The target was a C-type lysozyme inhibitor domain-containing protein from Budvicia aquatica, possibly a single domain of it. Its site consisted mainly of strands and loops, with hydrophobic side chains lying among polar and charged ones.

Target sequence: MKKILLGFMLCFLSPFVGANDKVIFECVLKAHNEKITLTRNDQVIYVSYSTPEEAKMEEGGRYISLVLGSDLIQQAILGNTSQGFSMYTLKFQSDEMATPHYIDYEWNEGKYSASYYAMNEKADRVNSSDCLPQTIKADGILLSSGIDGVPEMQ

Starting binder, a helical minibinder of 69 residues: MSVAEHILERALEVIEERSKRNGISEKTADLFKKAMTSAFKQADGNNKLFSEAANAILDAFQEEIKEQQ

Backbone model:
Amino acid sequence: MKKILLGFMLCFLSPFVGANDKVIFECVLKAHNEKITLTRNDQVIYVSYSTPEEAKMEEGGRYISLVLGSDLIQQAILGNTSQGFSMYTLKFQSDEMATPHYIDYEWNEGKYSASYYAMNEKADRVNSSDCLPQTIKADGILLSSGIDGVPEMQ
Amino acid sequence: MSVAEHILERALEVIEERSKRNGISEKTADLFKKAMTSAFKQADGNNKLFSEAANAILDAFQEEIKEQQ
Repeated sequence: MKKILLGFMLCFLSPFVGANDKVIFECVLKAHNEKITLTRNDQVIYVSYSTPEEAKMEEGGRYISLVLGSDLIQQAILGNTSQGFSMYTLKFQSDEMATPHYIDYEWNEGKYSASYYAMNEKADRVNSSDCLPQTIKADGILLSSGIDGVPEMQ
Repeated sequence: MSVAEHILERALEVIEERSKRNGISEKTADLFKKAMTSAFKQADGNNKLFSEAANAILDAFQEEIKEQQ
């Protein structure tokens, strides 16, 4: 039973994630050298997580899915490149997550940076990790218009 | 916990960091930070309205930096 169900899940997930999904954002976090990858397939945004050890395994890492229009996913852009500063923030929370998590992606006078964190109710950042700068890959839309179909943060 | 408060905090940090790096006086930096905080309060939870006002303030701040060069 478990082998059959797992096999079906792997077949459906592997072709979509590996072959056709456009990478919107990706970096390696300093914490545990964990790679996070943000992808989209149609109306679903995927946030994938893998450590170097998980990447060697056929099972891979783990992921969450965020259905546009149903799940909590919101974005905001501050600034623009003509001002010498632009920042993109993505907030998301699936049913499996106790608190919202955030990806910050920033361009500041020619330098890119990004981080991943949660916030507690006091607006303190918790479980924060910076991306290794050289590993940051991002779609150009993030600092201009954001991800199509993701609502603006309230 | 508000996303708008997070964005405000980052904007204030940018003003502070760039002021120190570019020789902007503490008094001038405080004026820009107060303008940003006021824009946040004026927007009253409307993130698009805040972002538009914040971008105008950042434009003015960038011009101030140019004048110090």

All structures and outcomes here came from computation, and no affinity was measured. Each candidate was made from, and compared with, the best design so far, called the baseline.

In the starting model, binder helix 1 laid V3, I7 and V14 against the target, while its R10, R18 and R21 formed salt bridges with target glutamates. Binder helix 3 met target Q83 through N55, L58 and D59.

The first candidate, R18V+D59S+Q68N, was predicted to be a worse binder. Binder R18 had paired with target E109 and hydrogen-bonded to the backbone of target Q83, which binder D59 also engaged. Binder Q68 had made no lasting contact. The mutant could not be placed reliably on the target. Loss of the polar contacts was a plausible cause, though no single mutation could be blamed.

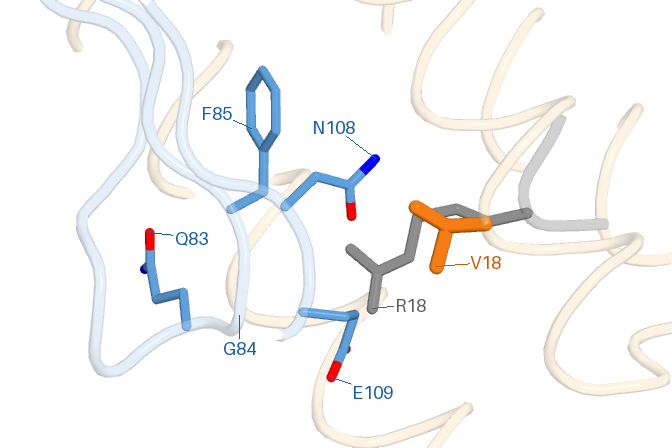
R18V is shown near target Q83, N108 and E109, with the old side chain gray, the new one orange and target residues blue. In every panel, a dashed line is a polar contact in that particular model; the text counts only contacts that most of the models share.

L58H produced essentially unaltered binding in the prediction. The helix 3 leucine had rested against target Q83, and histidine kept that contact while also reaching target F85. The added contact brought no clear advantage, so leucine stayed.

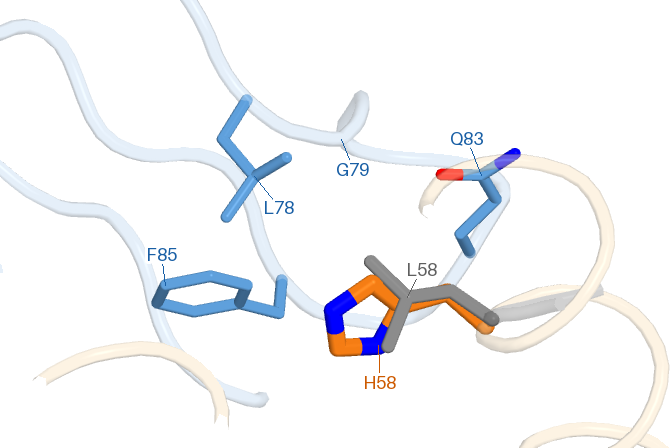
L58H is shown beside target L78, Q83 and F85.

Given R10P+N47Q+K48L, predicted binding dropped. Binder R10 had lain against target M87 and formed a salt bridge with target E106, whereas binder N47 and K48 had only grazed the target. No dependable model of the complex emerged. Proline removes the charge and tends to disrupt a helix, making it a likely, but unisolated, cause.

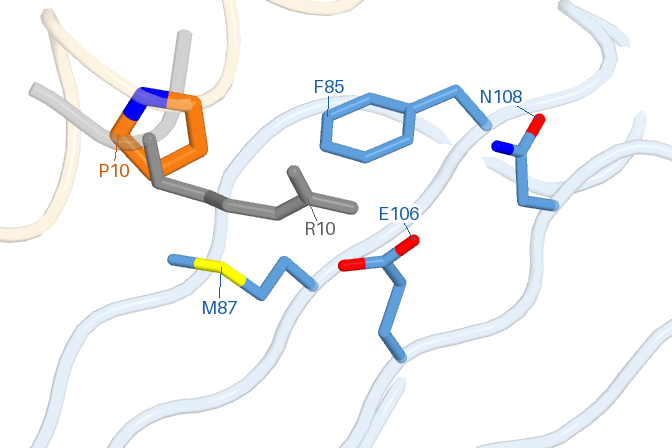
R10P is shown near target F85, M87 and E106.

With N47D, computed binding stayed about where it was. The asparagine, on helix 3, had brushed target A76, M153 and Q154. The mutant's placement was too uncertain to say what aspartate did there, and the baseline stood.

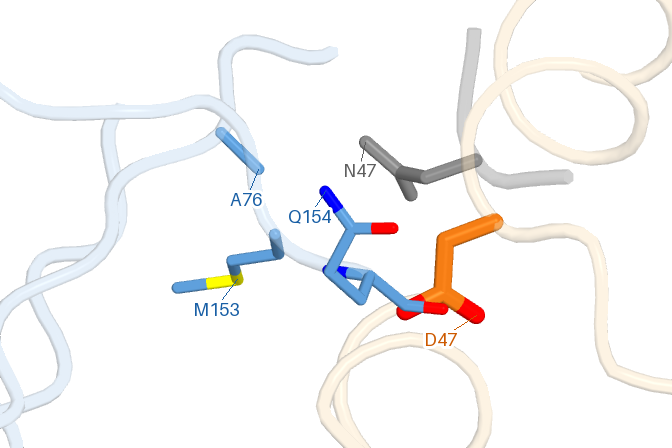
N47D is shown near target A76, M153 and Q154.

M1Y brought no appreciable change in predicted binding. Tyrosine at the binder's N terminus settled against target M119 and A123, which methionine had scarcely reached, and binder H6 gained contact with target T89. Extra packing at this end seemed to matter little, and the mutation was not kept.

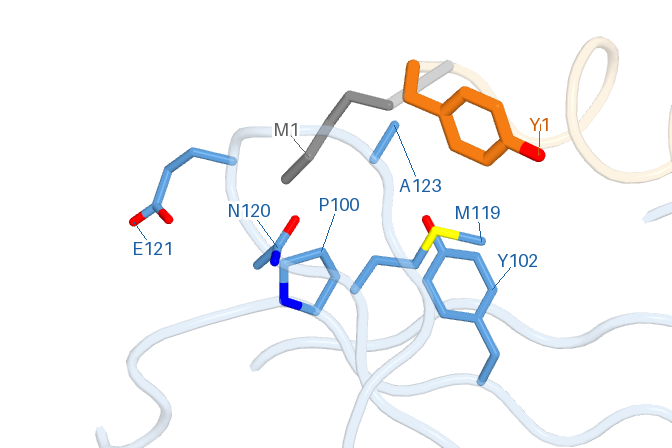
M1Y is shown near target Y102, M119 and A123.

R18K left modelled binding much as before. Lysine preserved the salt bridge with target E109 and exchanged a hydrogen bond to the target Q83 backbone for one to target N108. Positive charge may therefore have mattered more than the particular hydrogen bond. The baseline retained arginine.

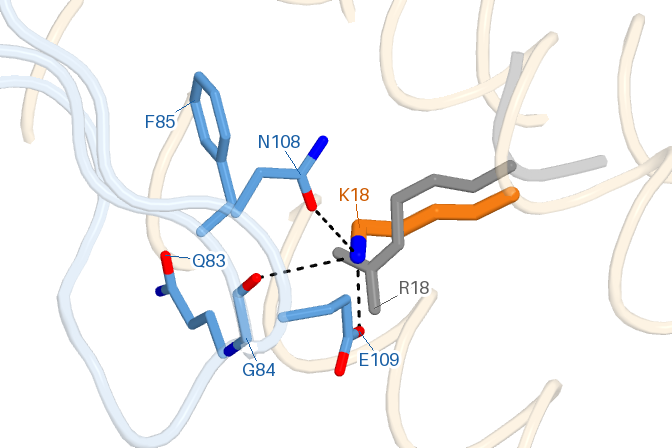
R18K is shown with target Q83, N108 and E109.

Given I7Y, predicted binding rose. Isoleucine on helix 1 had contacted only target L78, but tyrosine spread across target L78, G79, F85 and M87. On helix 3, binder S51 replaced N55 in hydrogen-bonding to the target G79 backbone. The large ring probably covered this hydrophobic patch more fully, and the candidate became the baseline.

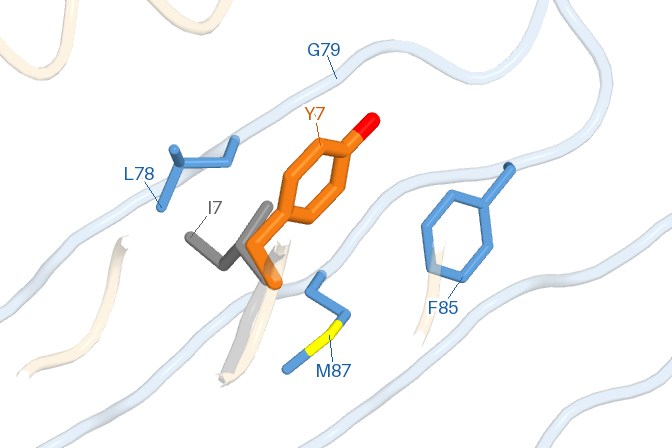
I7Y is shown with target L78, F85 and M87, the old binder laid onto the new pose.

With L31I, expected binding stayed put. Neither side chain at this helix 2 position made a persistent contact with the target, so the interface had little reason to respond. Leucine remained.

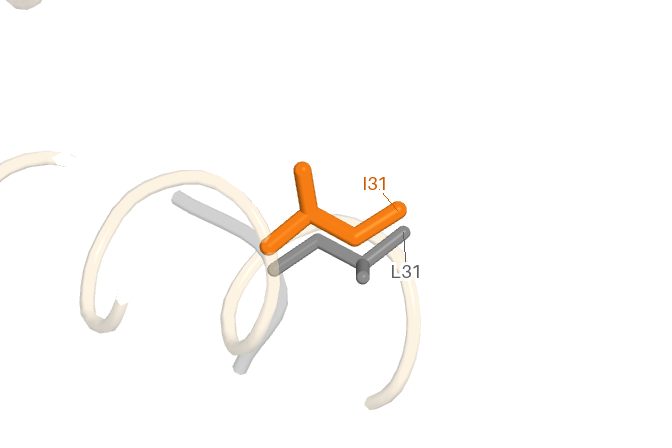
L31I is shown with no target residue close enough to be drawn.

N47V gave a far better binder in the prediction. Asparagine had only skimmed the target, whereas valine nestled against target M153 and Q154 and formed a backbone-to-backbone hydrogen bond with the latter. Binder Y7 also left target F85 and gained packing and a backbone hydrogen bond at target A76. A compact nonpolar side chain apparently helped seat helix 3 against the target's C-terminal segment, with effects reaching helix 1. V47 joined Y7 in the baseline.

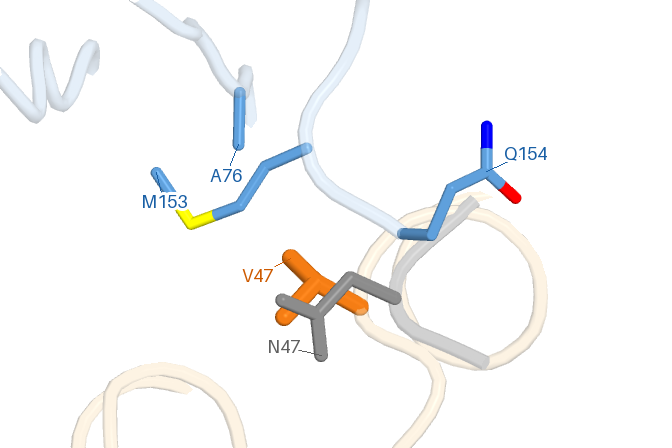
N47V is shown with target A76, M153 and Q154, the old binder laid onto the new pose.

R10K produced about the same computed binding. Lysine maintained the salt bridge with target E106 and leaned on target M87 in place of F85. Either basic residue seemed able to serve here, and arginine was retained.

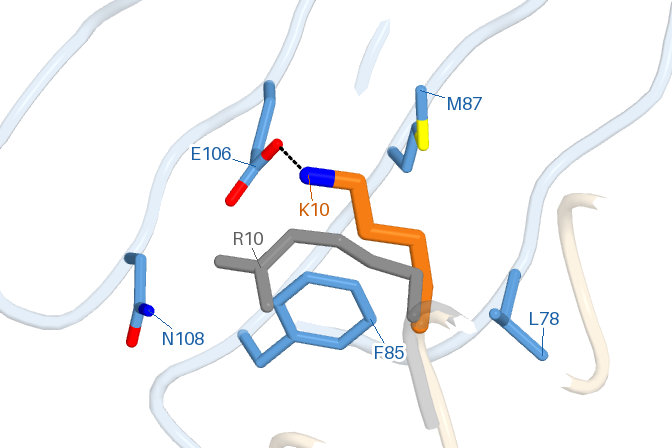
R10K is shown beside target F85, M87 and E106.

Given Y7V+R21H+N46T, predicted binding fell steeply. Binder Y7 had contacted target A76, L78, M87 and T89, binder R21 had paired with target E109, and binder N46 had touched target Q154. The mutant had no trustworthy pose. Valine lacks tyrosine's reach and hydroxyl, and histidine is mostly uncharged at neutral pH, but the contributions could not be separated.

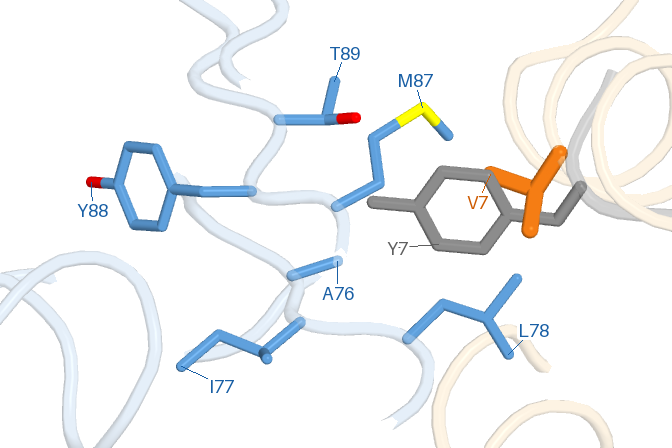
Y7V is shown among target A76, L78, M87 and T89.

With H6T+R21K+Q62F, modelled binding went up. Threonine gave up histidine's contact with target M87 but kept the hydrogen bond to target R125, and lysine conserved the salt bridge with target E109. Phenylalanine lay against target Q83, which glutamine had hardly met. Binder N55 and L58 also gained contact with target L78, and N55 bonded to the target I77 backbone, although binder K48 lost its salt bridge with target E152. Closer seating of helix 3 may have explained the gain, but the credit belonged to the set, and all three mutations entered the baseline.

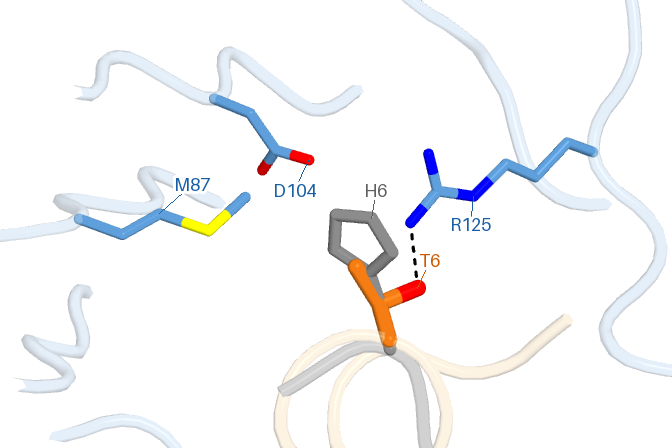
H6T is shown near target M87, D104 and R125.

Y7D made a far worse binder by prediction. Tyrosine had filled the space among target A76, L78, M87 and T89, hydrogen-bonding to T89 and the A76 backbone. Aspartate contacted only L78. This lone mutation confirmed the position's importance in the models: a short, charged side chain presumably left the patch uncovered and was costly to remove from water.

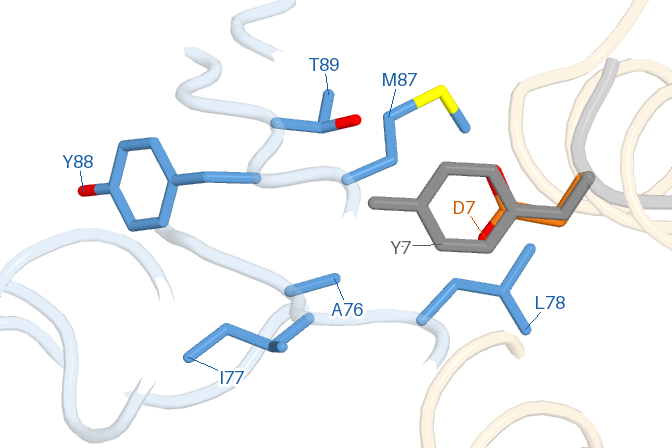
Y7D is shown among target A76, L78, M87 and T89.

A11V+V47K+F62L produced much weaker predicted binding. Binder V11 reached target F85, and K47 formed a salt bridge with target E152, but position 47 lost its hold on target M153 and Q154. Binder L62 did not maintain the contact with target Q83. The pose shifted, and binder Y7 parted from target A76. The new contacts evidently did not make up for the losses, whichever mutation was chiefly responsible.

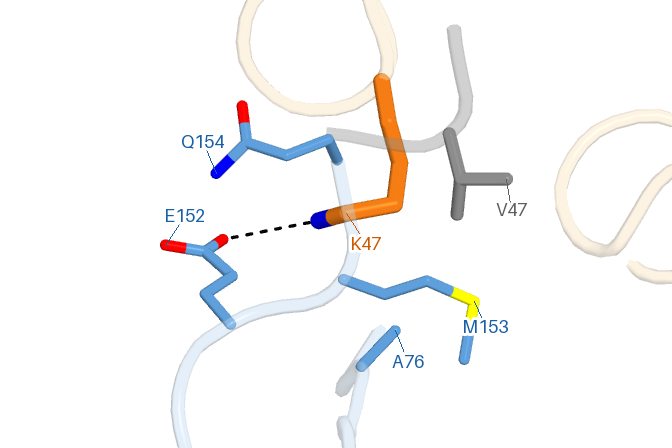
V47K is shown with target A76, E152, M153 and Q154.

Given L58Q, computed binding dropped sharply. Leucine had packed against target L78, while glutamine lay against target F85 instead. Binder R18 and N55 lost their hydrogen bonds to the target backbone at Q83 and I77, respectively. Histidine had been tolerated before position 58 engaged L78, so the preference for leucine may have depended on this newer seating of helix 3.

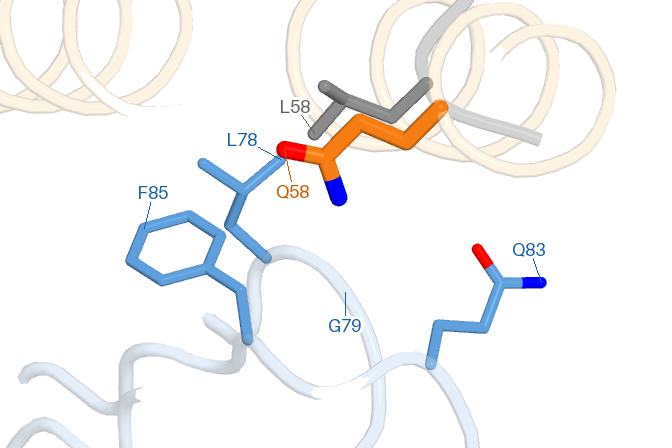
L58Q is shown beside target L78, Q83 and F85.

With M1F+V3F+R18N, predicted binding went down. Binder position 1 lost its backbone hydrogen bond with target A123, while F3 kept valine's target partners, T89, Y102 and M153. Binder N18 barely reached the target, forfeiting the salt bridge with E109 and hydrogen bonds to Q83, G84 and N108. This fitted a need for a long, basic residue at position 18, without proving it.

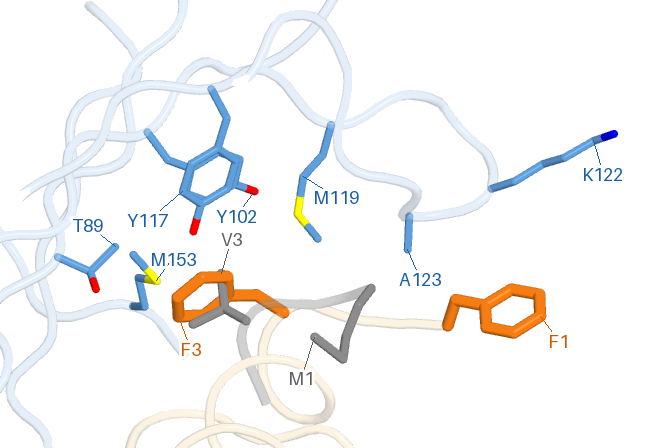
V3F and M1F are shown near target T89, Y102, A123 and M153.

S2E+A54L+N55F yielded a far worse predicted binder. Binder E2 gained a hydrogen bond to target Y102, and L54 pressed against target L78. However, F55 merely rested on target G79, where asparagine had hydrogen-bonded to the backbone of both I77 and G79. Binder M1 and K48 lost backbone bonds to the target as well. Added bulk may have displaced well-aligned polar contacts, though no mutation was tested alone.

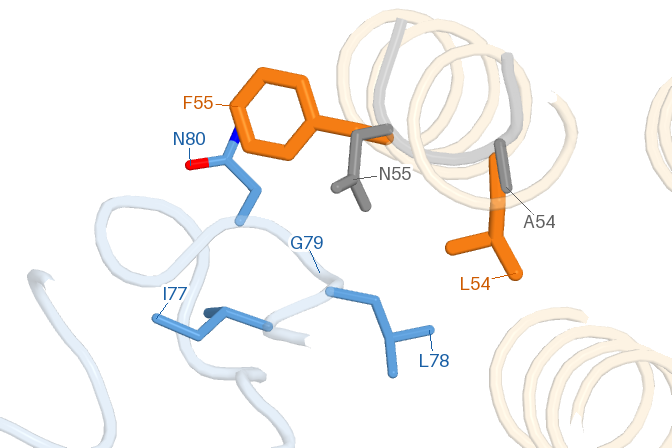
N55F and A54L are shown with target I77, L78 and G79.

R10I+L58H+D59Y produced weaker binding in the model. Binder I10 contacted target L78, F85 and M87 but could not replace the salt bridge with target E106. Binder H58 lost leucine's packing against target L78, and Y59, like the aspartate before it, hardly engaged the target. Binder N55 also let go of target I77 and L78. Losses on either helix could have accounted for the result.

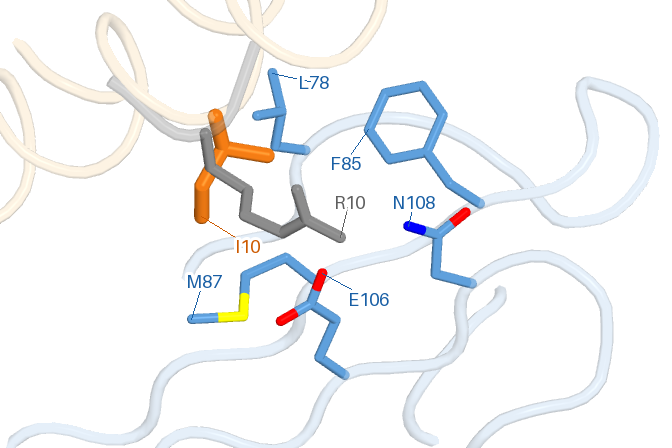
R10I is shown near target L78, F85, M87 and E106.

Given N46E, predicted binding stayed level. Both side chains at this binder loop position only grazed target Q154, so the added charge apparently had little to act on. The baseline was unchanged.

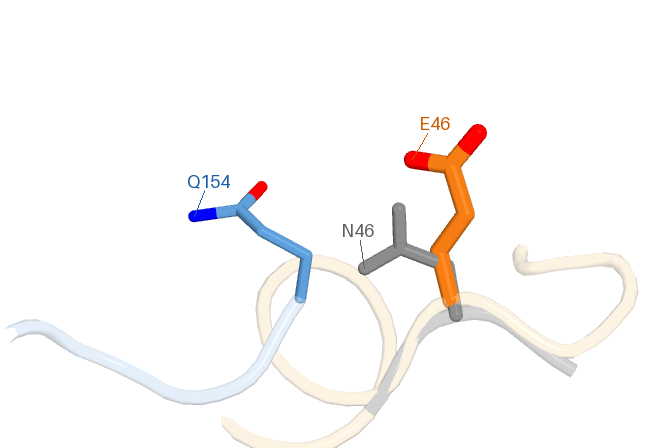
N46E is shown beside target Q154.

The best design overall carried H6T+I7Y+R21K+N47V+Q62F. It had a confidently modelled interface and was predicted to bind far better than the starting binder.

Final sequence: MSVAETYLERALEVIEERSKKNGISEKTADLFKKAMTSAFKQADGNVKLFSEAANAILDAFFEEIKEQQ

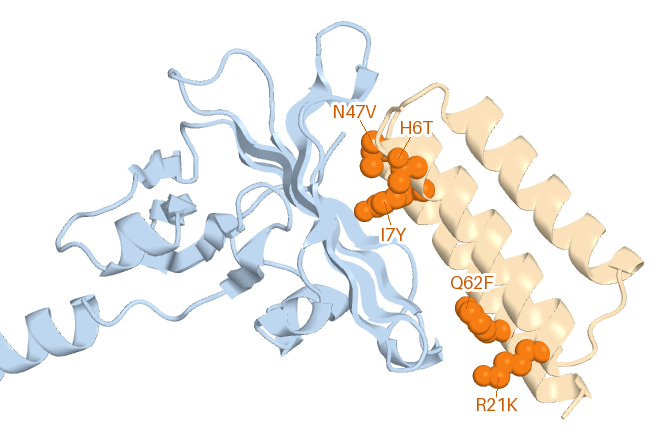
The whole final complex is shown with the target pale blue, the binder pale orange and the side chains that differ from the start as orange spheres.

The predictions favored, most clearly, tyrosine at binder position 7, covering target L78 and M87 while hydrogen-bonding to A76 and T89, and a compact nonpolar valine at 47, set against target M153 and Q154. With these in place, leucine at 58 was strongly preferred to glutamine beside target L78. Long, basic side chains at binder positions 10, 18 and 21 suited target E106 and E109, and either arginine or lysine appeared adequate. Support for asparagine at 55, bonding to the target backbone, and for threonine at 6 and phenylalanine at 62 came only from combined mutations.

The predictions disfavored a short or acidic residue at binder position 7, as well as combinations that put proline in helix 1, removed its positive charges, placed lysine at 47 or added bulk at 54 and 55. New contacts alone were a poor guide: the favored designs added packing while preserving the salt bridges of helix 1 and close contact with the target's hydrophobic patch.